Changes to a nanobody against an ATPase from the TACK group

Target ATPase: MVVRDEEHILVEVKSSVSRGDVYEFWRIGRLYERVEGVKPRLAIVSPYVDGEAKKAADRLGIEAYTDIV

Starting nanobody (both chains numbered sequentially): QVQLVESGGGLVQAGGSLKVSCAASGRTSDLIAMAWFRQAPGKEREFVSGIWVDGDIQYADSVKGRFTISRDNTKNTVSLQMDSLKPEDTAVYYCAASDKYYSSYIREAGMDYWGQGTQVTVSS

Folding the sequences together gives this model.
């Protein structure tokens, strides 16, 4: 989890991401908003995000970064 | 922590239409799926339709093209519009919800919360 200035960003780093991982991370974002009173940006960093996970992330407004070397 | 209450069941003639609704209350912001199941007398409860938190929708083959699931997030309500009803659609219809991901398909075993059911009866 990273907080910078007034922007709240939750970052999850995983070796691979399925649709279930996206939904669970989304739920963590809902919990964060309930506790902190601020809606966070959600970002996943992973070299492998399957097609169903990518669709779910896009629909839920979760950023996905796969360009990690 | 989540309560589900179905409404809108009743008696309808074959070929008719009926809408059932499910109101969710409690900690509903964590739900990742809501779904309808049905159980006819003497049969196992079967999946009818479901909707994922990202809006992805699933239907059982037996109802595809006749039933339409929809969700109103402002009221935490899921509805099932049932058109072209057949006597075989007679059942108790249950609303169900999950806050955990178990499978890529919505299944009875993956539902964490259940309503009490509403009776739908389709007469010939």
């Amino acid at each position: 989890m990273v907080v910078r200035d007034e922007e709240h960003i939750l970052v999850e780093v995983k070796s691979s991401v399925s649709r279930g991982d996206v939904y669970e991370f989304w739920r963590i974002g809902r919990l964060y908003e309930r506790v902190e009173g601020v809606k966070p940006r959600l970002a996943i960093v992973s070299p492998y995000v399957d097609g169903e996970a990518k669709k779910a992330a896009d629909r839920l407004g979760i950023e996905a970064y796969t360009d990690i070397v | 922590q989540v309560q589900l209450v179905e409404s809108g069941g009743g008696l309808v003639q074959a070929g008719g239409s009926l809408k059932v609704s499910c109101a969710a209350s409690g900690r509903t912001s964590d739900l990742i799926a809501m779904a309808w199941f049905r159980q006819a007398p003497g049969k196992e409860r079967e999946f009818v339709s479901g909707i994922w938190v990202d809006g992805d929708i699933q239907y059982a083959d037996s109802v595809k093209g006749r039933f339409t699931i929809s969700r109103d997030n402002t009221k935490n309500t899921v509805s099932l519009q049932m058109d072209s009803l057949k006597p075989e659609d007679t059942a108790v219809y249950y609303c169900a919800a999950s806050d955990k991901y178990y499978s890529s398909y919505i299944r009875e075993a993956g539902m964490d919360y259940w309503g009490q059911g509403t009776q739908v009866t389709v007469s010939s």

Nothing was measured in a laboratory: every structure and outcome here was predicted by computation.

1. The first candidate put glutamate in place of the binder's Gln58, which grazed target Arg19, and lysine in place of Tyr105, which had no lasting contact. The pair was predicted to be advantageous and was kept. Neither new residue held a steady contact, so the interface leaves the gain unexplained.

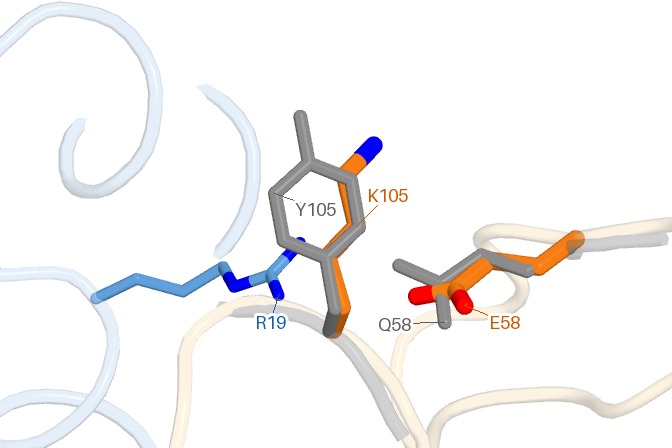
Glu58 and Lys105 with target Arg19; old side chains are gray, new ones orange and target residues blue. Only one of the repeated predictions is pictured each time, with dashes for its possible hydrogen bonds; the discussion ignores those that don't recur across predictions.

2. Phenylalanine went in place of Tyr101, a CDR3 residue resting against target Gly20 and Tyr23. The change was predicted to be tolerated but was not adopted. Phe101 kept both contacts, suggesting that the hydroxyl was dispensable.

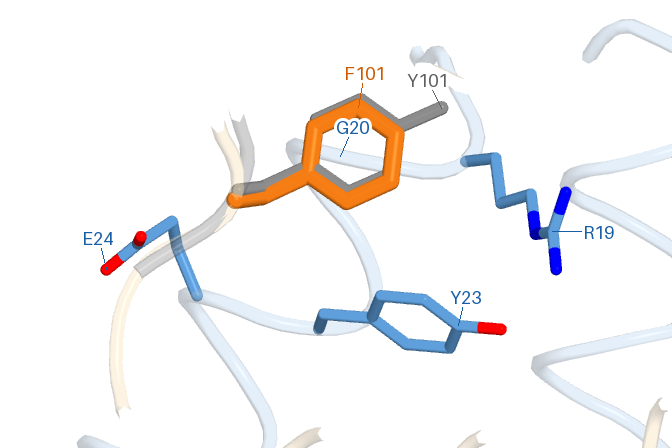
Phenylalanine at 101, with target Gly20 and Tyr23.

3. Arginine went in place of both Lys100, which brushed target Glu24, and Tyr101, which lay on Gly20 and Tyr23. Predicted affinity was about unchanged, and the best design so far stood. Arg100 made a backbone hydrogen bond to target Arg27, while Arg101 scarcely reached the target. The binder's Tyr102 settled against Arg19, Gly20 and Tyr23, perhaps standing in for the missing ring.

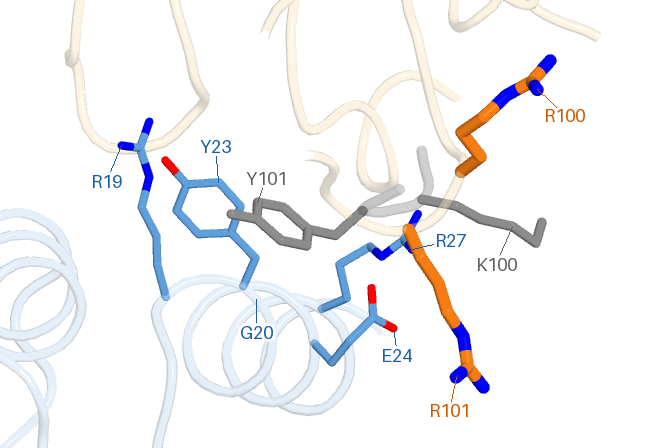
Arginines at 100 and 101, with target Tyr23, Glu24 and Arg27.

4. This candidate had lysine in place of Tyr101, the ring on target Gly20 and Tyr23, and aspartate in place of Ser104, which made a backbone hydrogen bond to Arg19. Predicted affinity was lower, and both were dropped. Neither replacement preserved those contacts. Tyr102 covered Arg19 and Gly20 but not Tyr23, possibly an incomplete substitute.

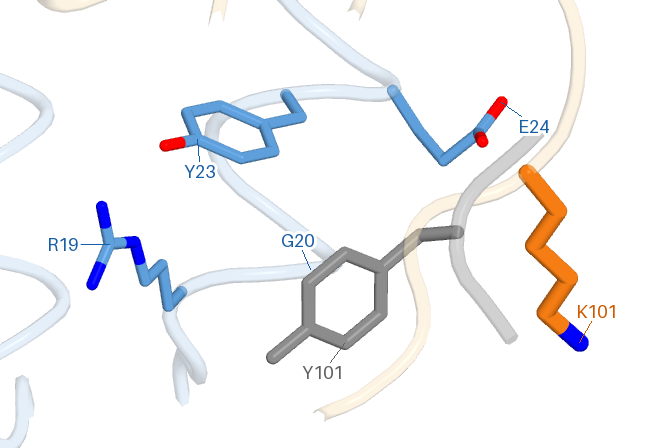
Lysine at 101, with target Gly20 and Tyr23.

5. Leucine went in place of Trp52, whose CDR2 ring lay against target Arg19 and Tyr23. This was predicted to be severely damaging and was discarded. Leu52 reached only Tyr23, and binder Ser29 lost its hydrogen bond to Arg34. The broad indole probably supplied packing that leucine could not.

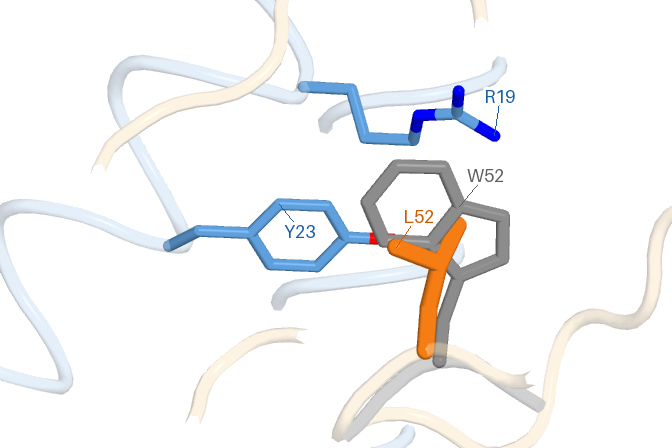
Leucine at 52, with target Arg19 and Tyr23.

6. Next came tryptophan in place of Asp30 in CDR1, which had a salt bridge to target Arg34 and a backbone hydrogen bond to target Arg27. Predicted affinity was lower, so aspartate stayed. Trp30 leaned on target Arg27 and Leu31, but bulk apparently made a poor substitute for negative charge among these arginines.

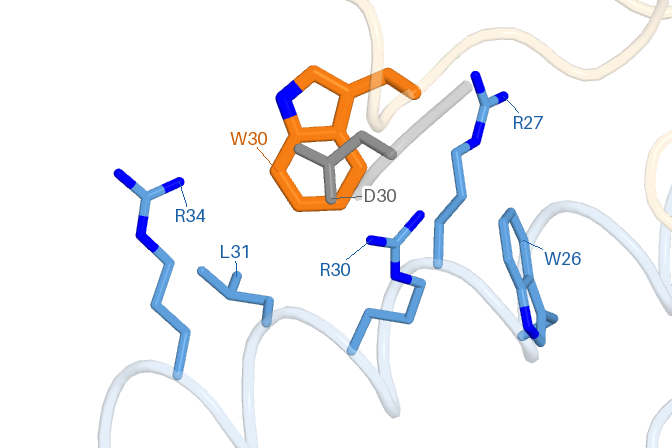
Tryptophan at 30, with target Arg27, Leu31 and Arg34.

7. Histidine went in place of Ser29, hydrogen bonded to target Arg34, and valine in place of Tyr101, on Gly20 and Tyr23. The combination was predicted to be damaging and was set aside. His29 bonded to Arg30 instead, and Val101 kept both contacts. However, binder Asp30 lost its salt bridge, and Ile32 and Val53 lost some packing; either change could have disturbed the fit.

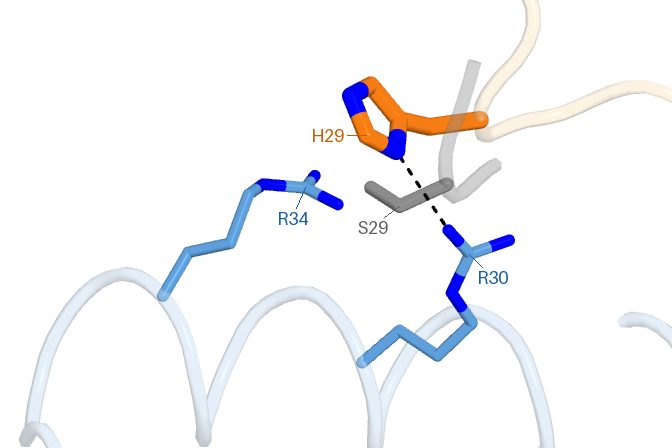
Histidine at 29, with target Arg30 and Arg34.

8. Leucine went in place of Asp56, which formed salt bridges with target Arg19 and Arg59 but sat near the like-charged Glu52. Predicted affinity was higher, making this the best design so far. Leu56 rested against Arg19. Relief from repulsion, plus contact with arginine's hydrocarbon stem, may have outweighed the salt bridges, which often contribute little when exposed to water.

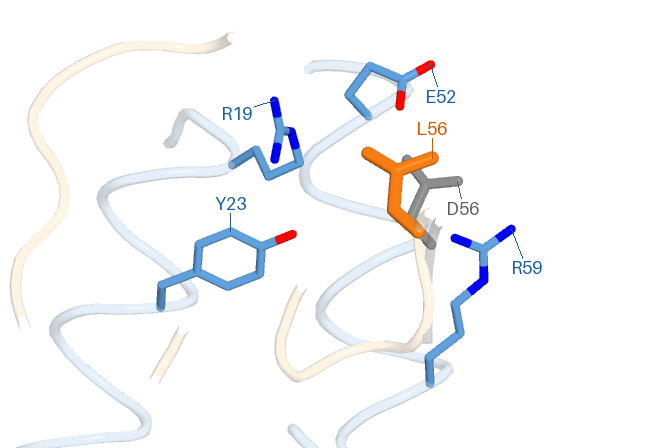
Leucine at 56, with target Arg19, Glu52 and Arg59.

9. Phenylalanine in place of Tyr101 was tried on this background, where tyrosine touched target Gly20 and Tyr23 and made a backbone hydrogen bond to Glu24. Again it was predicted to be tolerated and was not adopted. All these contacts survived without the hydroxyl.

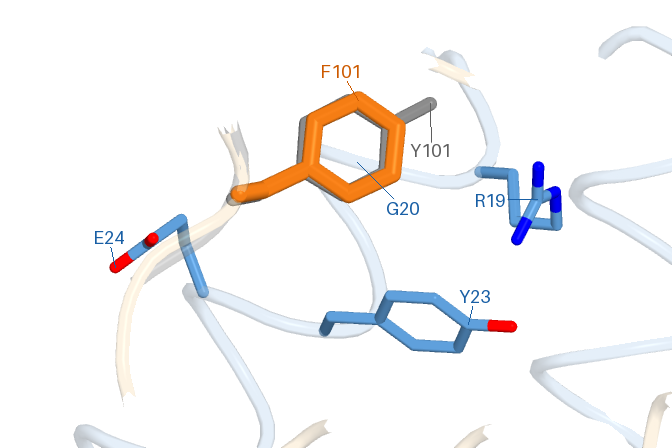
Phenylalanine at 101, with target Gly20, Tyr23 and Glu24.

10. This candidate placed lysine in place of Asp30, the partner of target Arg27 and Arg34, and leucine in place of Val53, nestled against Tyr23, Trp26 and Leu60. Predicted affinity was far lower, and neither was kept. The nanobody docked differently, with Lys30 paired to Glu36 and Leu53 against Arg34. Charge repulsion, crowding or both may have displaced it.

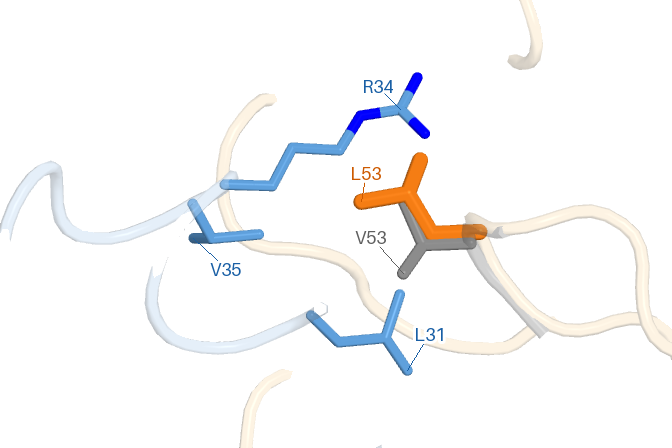
Leucine at 53, with target Leu31, Arg34 and Val35, and the earlier binder overlaid on the new pose.

11. Threonine went in place of Ser29, by then only skimming target Trp26, Arg30 and Arg34. The prediction was essentially neutral, and serine remained. Thr29 was equally peripheral, so its extra methyl seemed to add nothing.

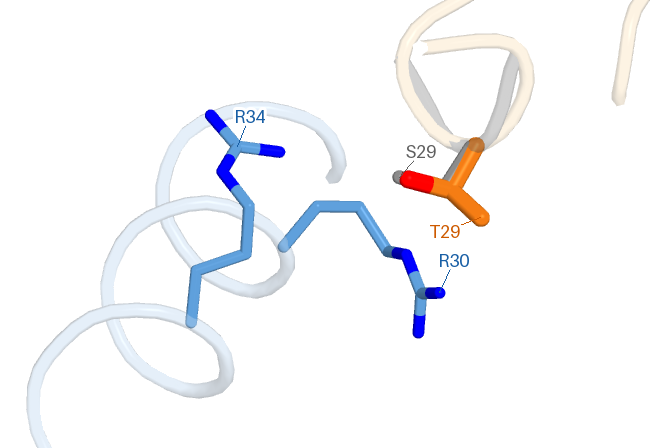
Threonine at 29, with target Arg30 and Arg34.

12. Aspartate went in place of the binder's Arg27, which lay against target Arg34 despite their like charges, and lysine in place of Val53, on Tyr23, Trp26 and Leu60. Together they were predicted to be damaging and were dropped. Asp27 found no steady partner, Lys53 lost Tyr23, and binder Asp54 lost its salt bridge to Arg59. Lysine may have suited this hydrophobic patch poorly, though its effect was not isolated.

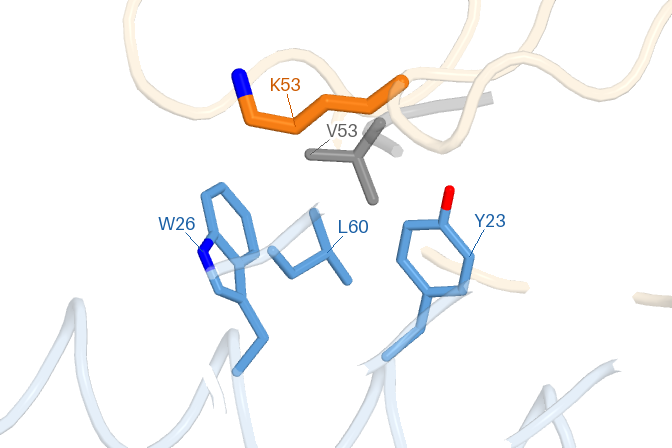
Lysine at 53, with target Tyr23, Trp26 and Leu60.

13. Leucine went in place of Tyr101, which contacted target Gly20, Tyr23 and Glu24. Predicted affinity was lower, so tyrosine stayed. Leu101 retained only Gly20, suggesting that a branched side chain covered this helix less well than a flat ring.

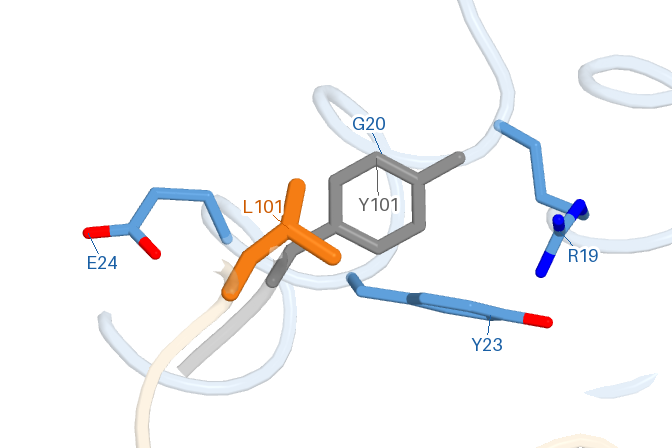
Leucine at 101, with target Gly20, Tyr23 and Glu24.

14. This candidate combined aspartate in place of Ser29, loosely beside target Trp26, Arg30 and Arg34, with phenylalanine in place of Tyr101, beside Gly20, Tyr23 and Glu24. It was predicted to be advantageous and became the best design so far. Asp29 formed a salt bridge with Arg34, Asp30 gained one with target Arg27, and Phe101 stayed on Gly20 and Tyr23. Since phenylalanine alone had been neutral, the added negative charge probably drove the gain.

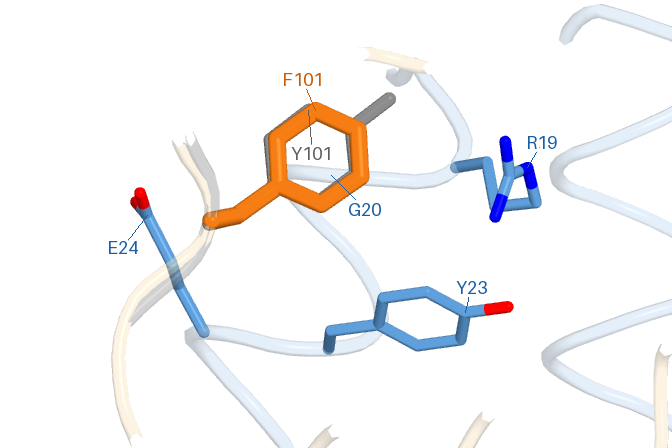
Phenylalanine at 101, with target Gly20 and Tyr23.

15. Asparagine went in place of Val53, on target Tyr23, Trp26 and Leu60, and serine in place of Asp54. That aspartate had hydrogen bonded to Tyr23, paired with Arg59 and touched Ala56 and Leu60. Predicted affinity was much lower, and both were discarded. No reliable docking emerged, so new contacts could not be read, but the two original residues may jointly have anchored CDR2.

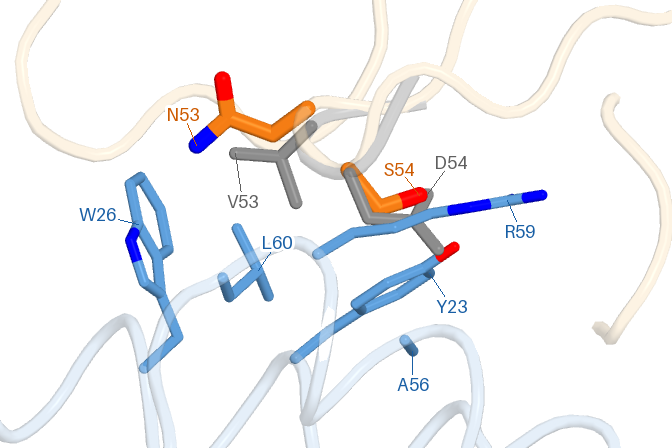
Asn53 and Ser54 overlaid on the earlier pose, with target Tyr23, Trp26, Arg59 and Leu60.

16. Proline went in place of the binder's Leu31, at the fringe of target Trp26, and leucine in place of Asp99, which made a backbone hydrogen bond to target Arg27. Both together were predicted to be tolerated but were not kept. Pro31 stayed marginal, while Leu99 preserved the bond and added packing on Arg27. Binder Asp29 lost its salt bridge as Asp30 gained one with Arg30, perhaps an even trade.

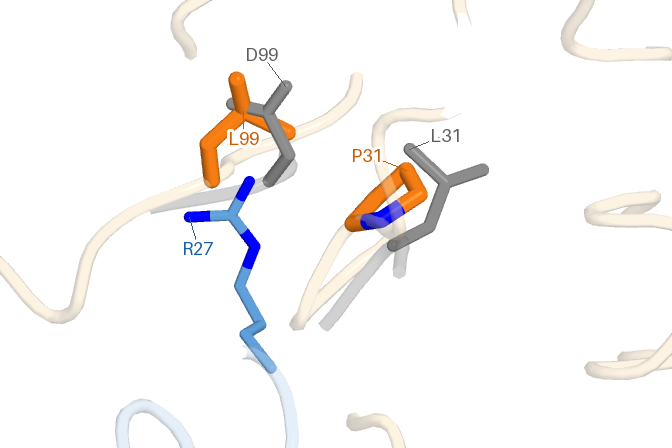
Pro31 and Leu99, with target Arg27.

17. Leucine went in place of Phe101, which covered target Gly20 and Tyr23. This was predicted to be damaging, and phenylalanine remained. Leu101 touched Gly20 and Glu24, but both it and binder Ile32 lost Tyr23, again pointing to the value of a ring.

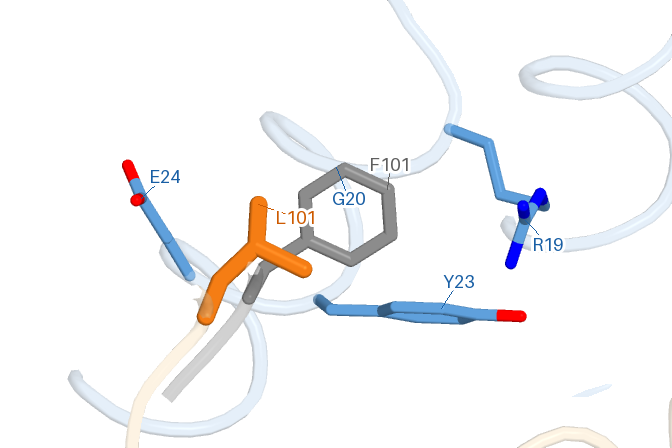
Leucine at 101, with target Gly20, Tyr23 and Glu24.

Candidate 14 was the best overall, carrying Asp29, Leu56, Glu58, Phe101 and Lys105. Its interface was modelled with confidence, and its predicted affinity was far higher than at the start.

Final nanobody: QVQLVESGGGLVQAGGSLKVSCAASGRTDDLIAMAWFRQAPGKEREFVSGIWVDGLIEYADSVKGRFTISRDNTKNTVSLQMDSLKPEDTAVYYCAASDKFYSSKIREAGMDYWGQGTQVTVSS

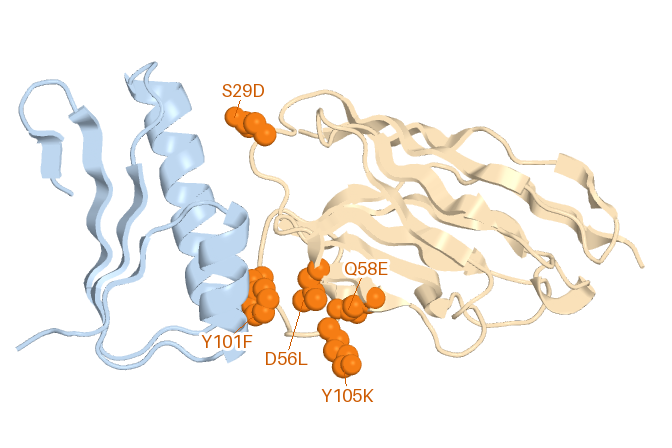
The final complex, with the target pale blue, the binder pale orange and the changed side chains as orange spheres.

The predictions favored a binder that surrounded target Tyr23 with hydrophobic side chains: tryptophan at 52, tyrosine or phenylalanine at 101, and Ile32 and Val53, which also reached Trp26. Asp54 bordered this patch, bonding to Tyr23 and Arg59, though it and Val53 were changed only in pairs. Near target Arg27, Arg30 and Arg34, the preference was for aspartates at binder positions 29 and 30. At 56, by target Arg19 and Glu52, leucine was favored over aspartate, so nearby arginines did not always call for an acid.

The predictions argued against leucine at 52 or 101 and tryptophan at 30. On the weaker evidence of paired changes, they also discouraged positive charge at 30, larger or polar residues at 53, and giving up Asp54.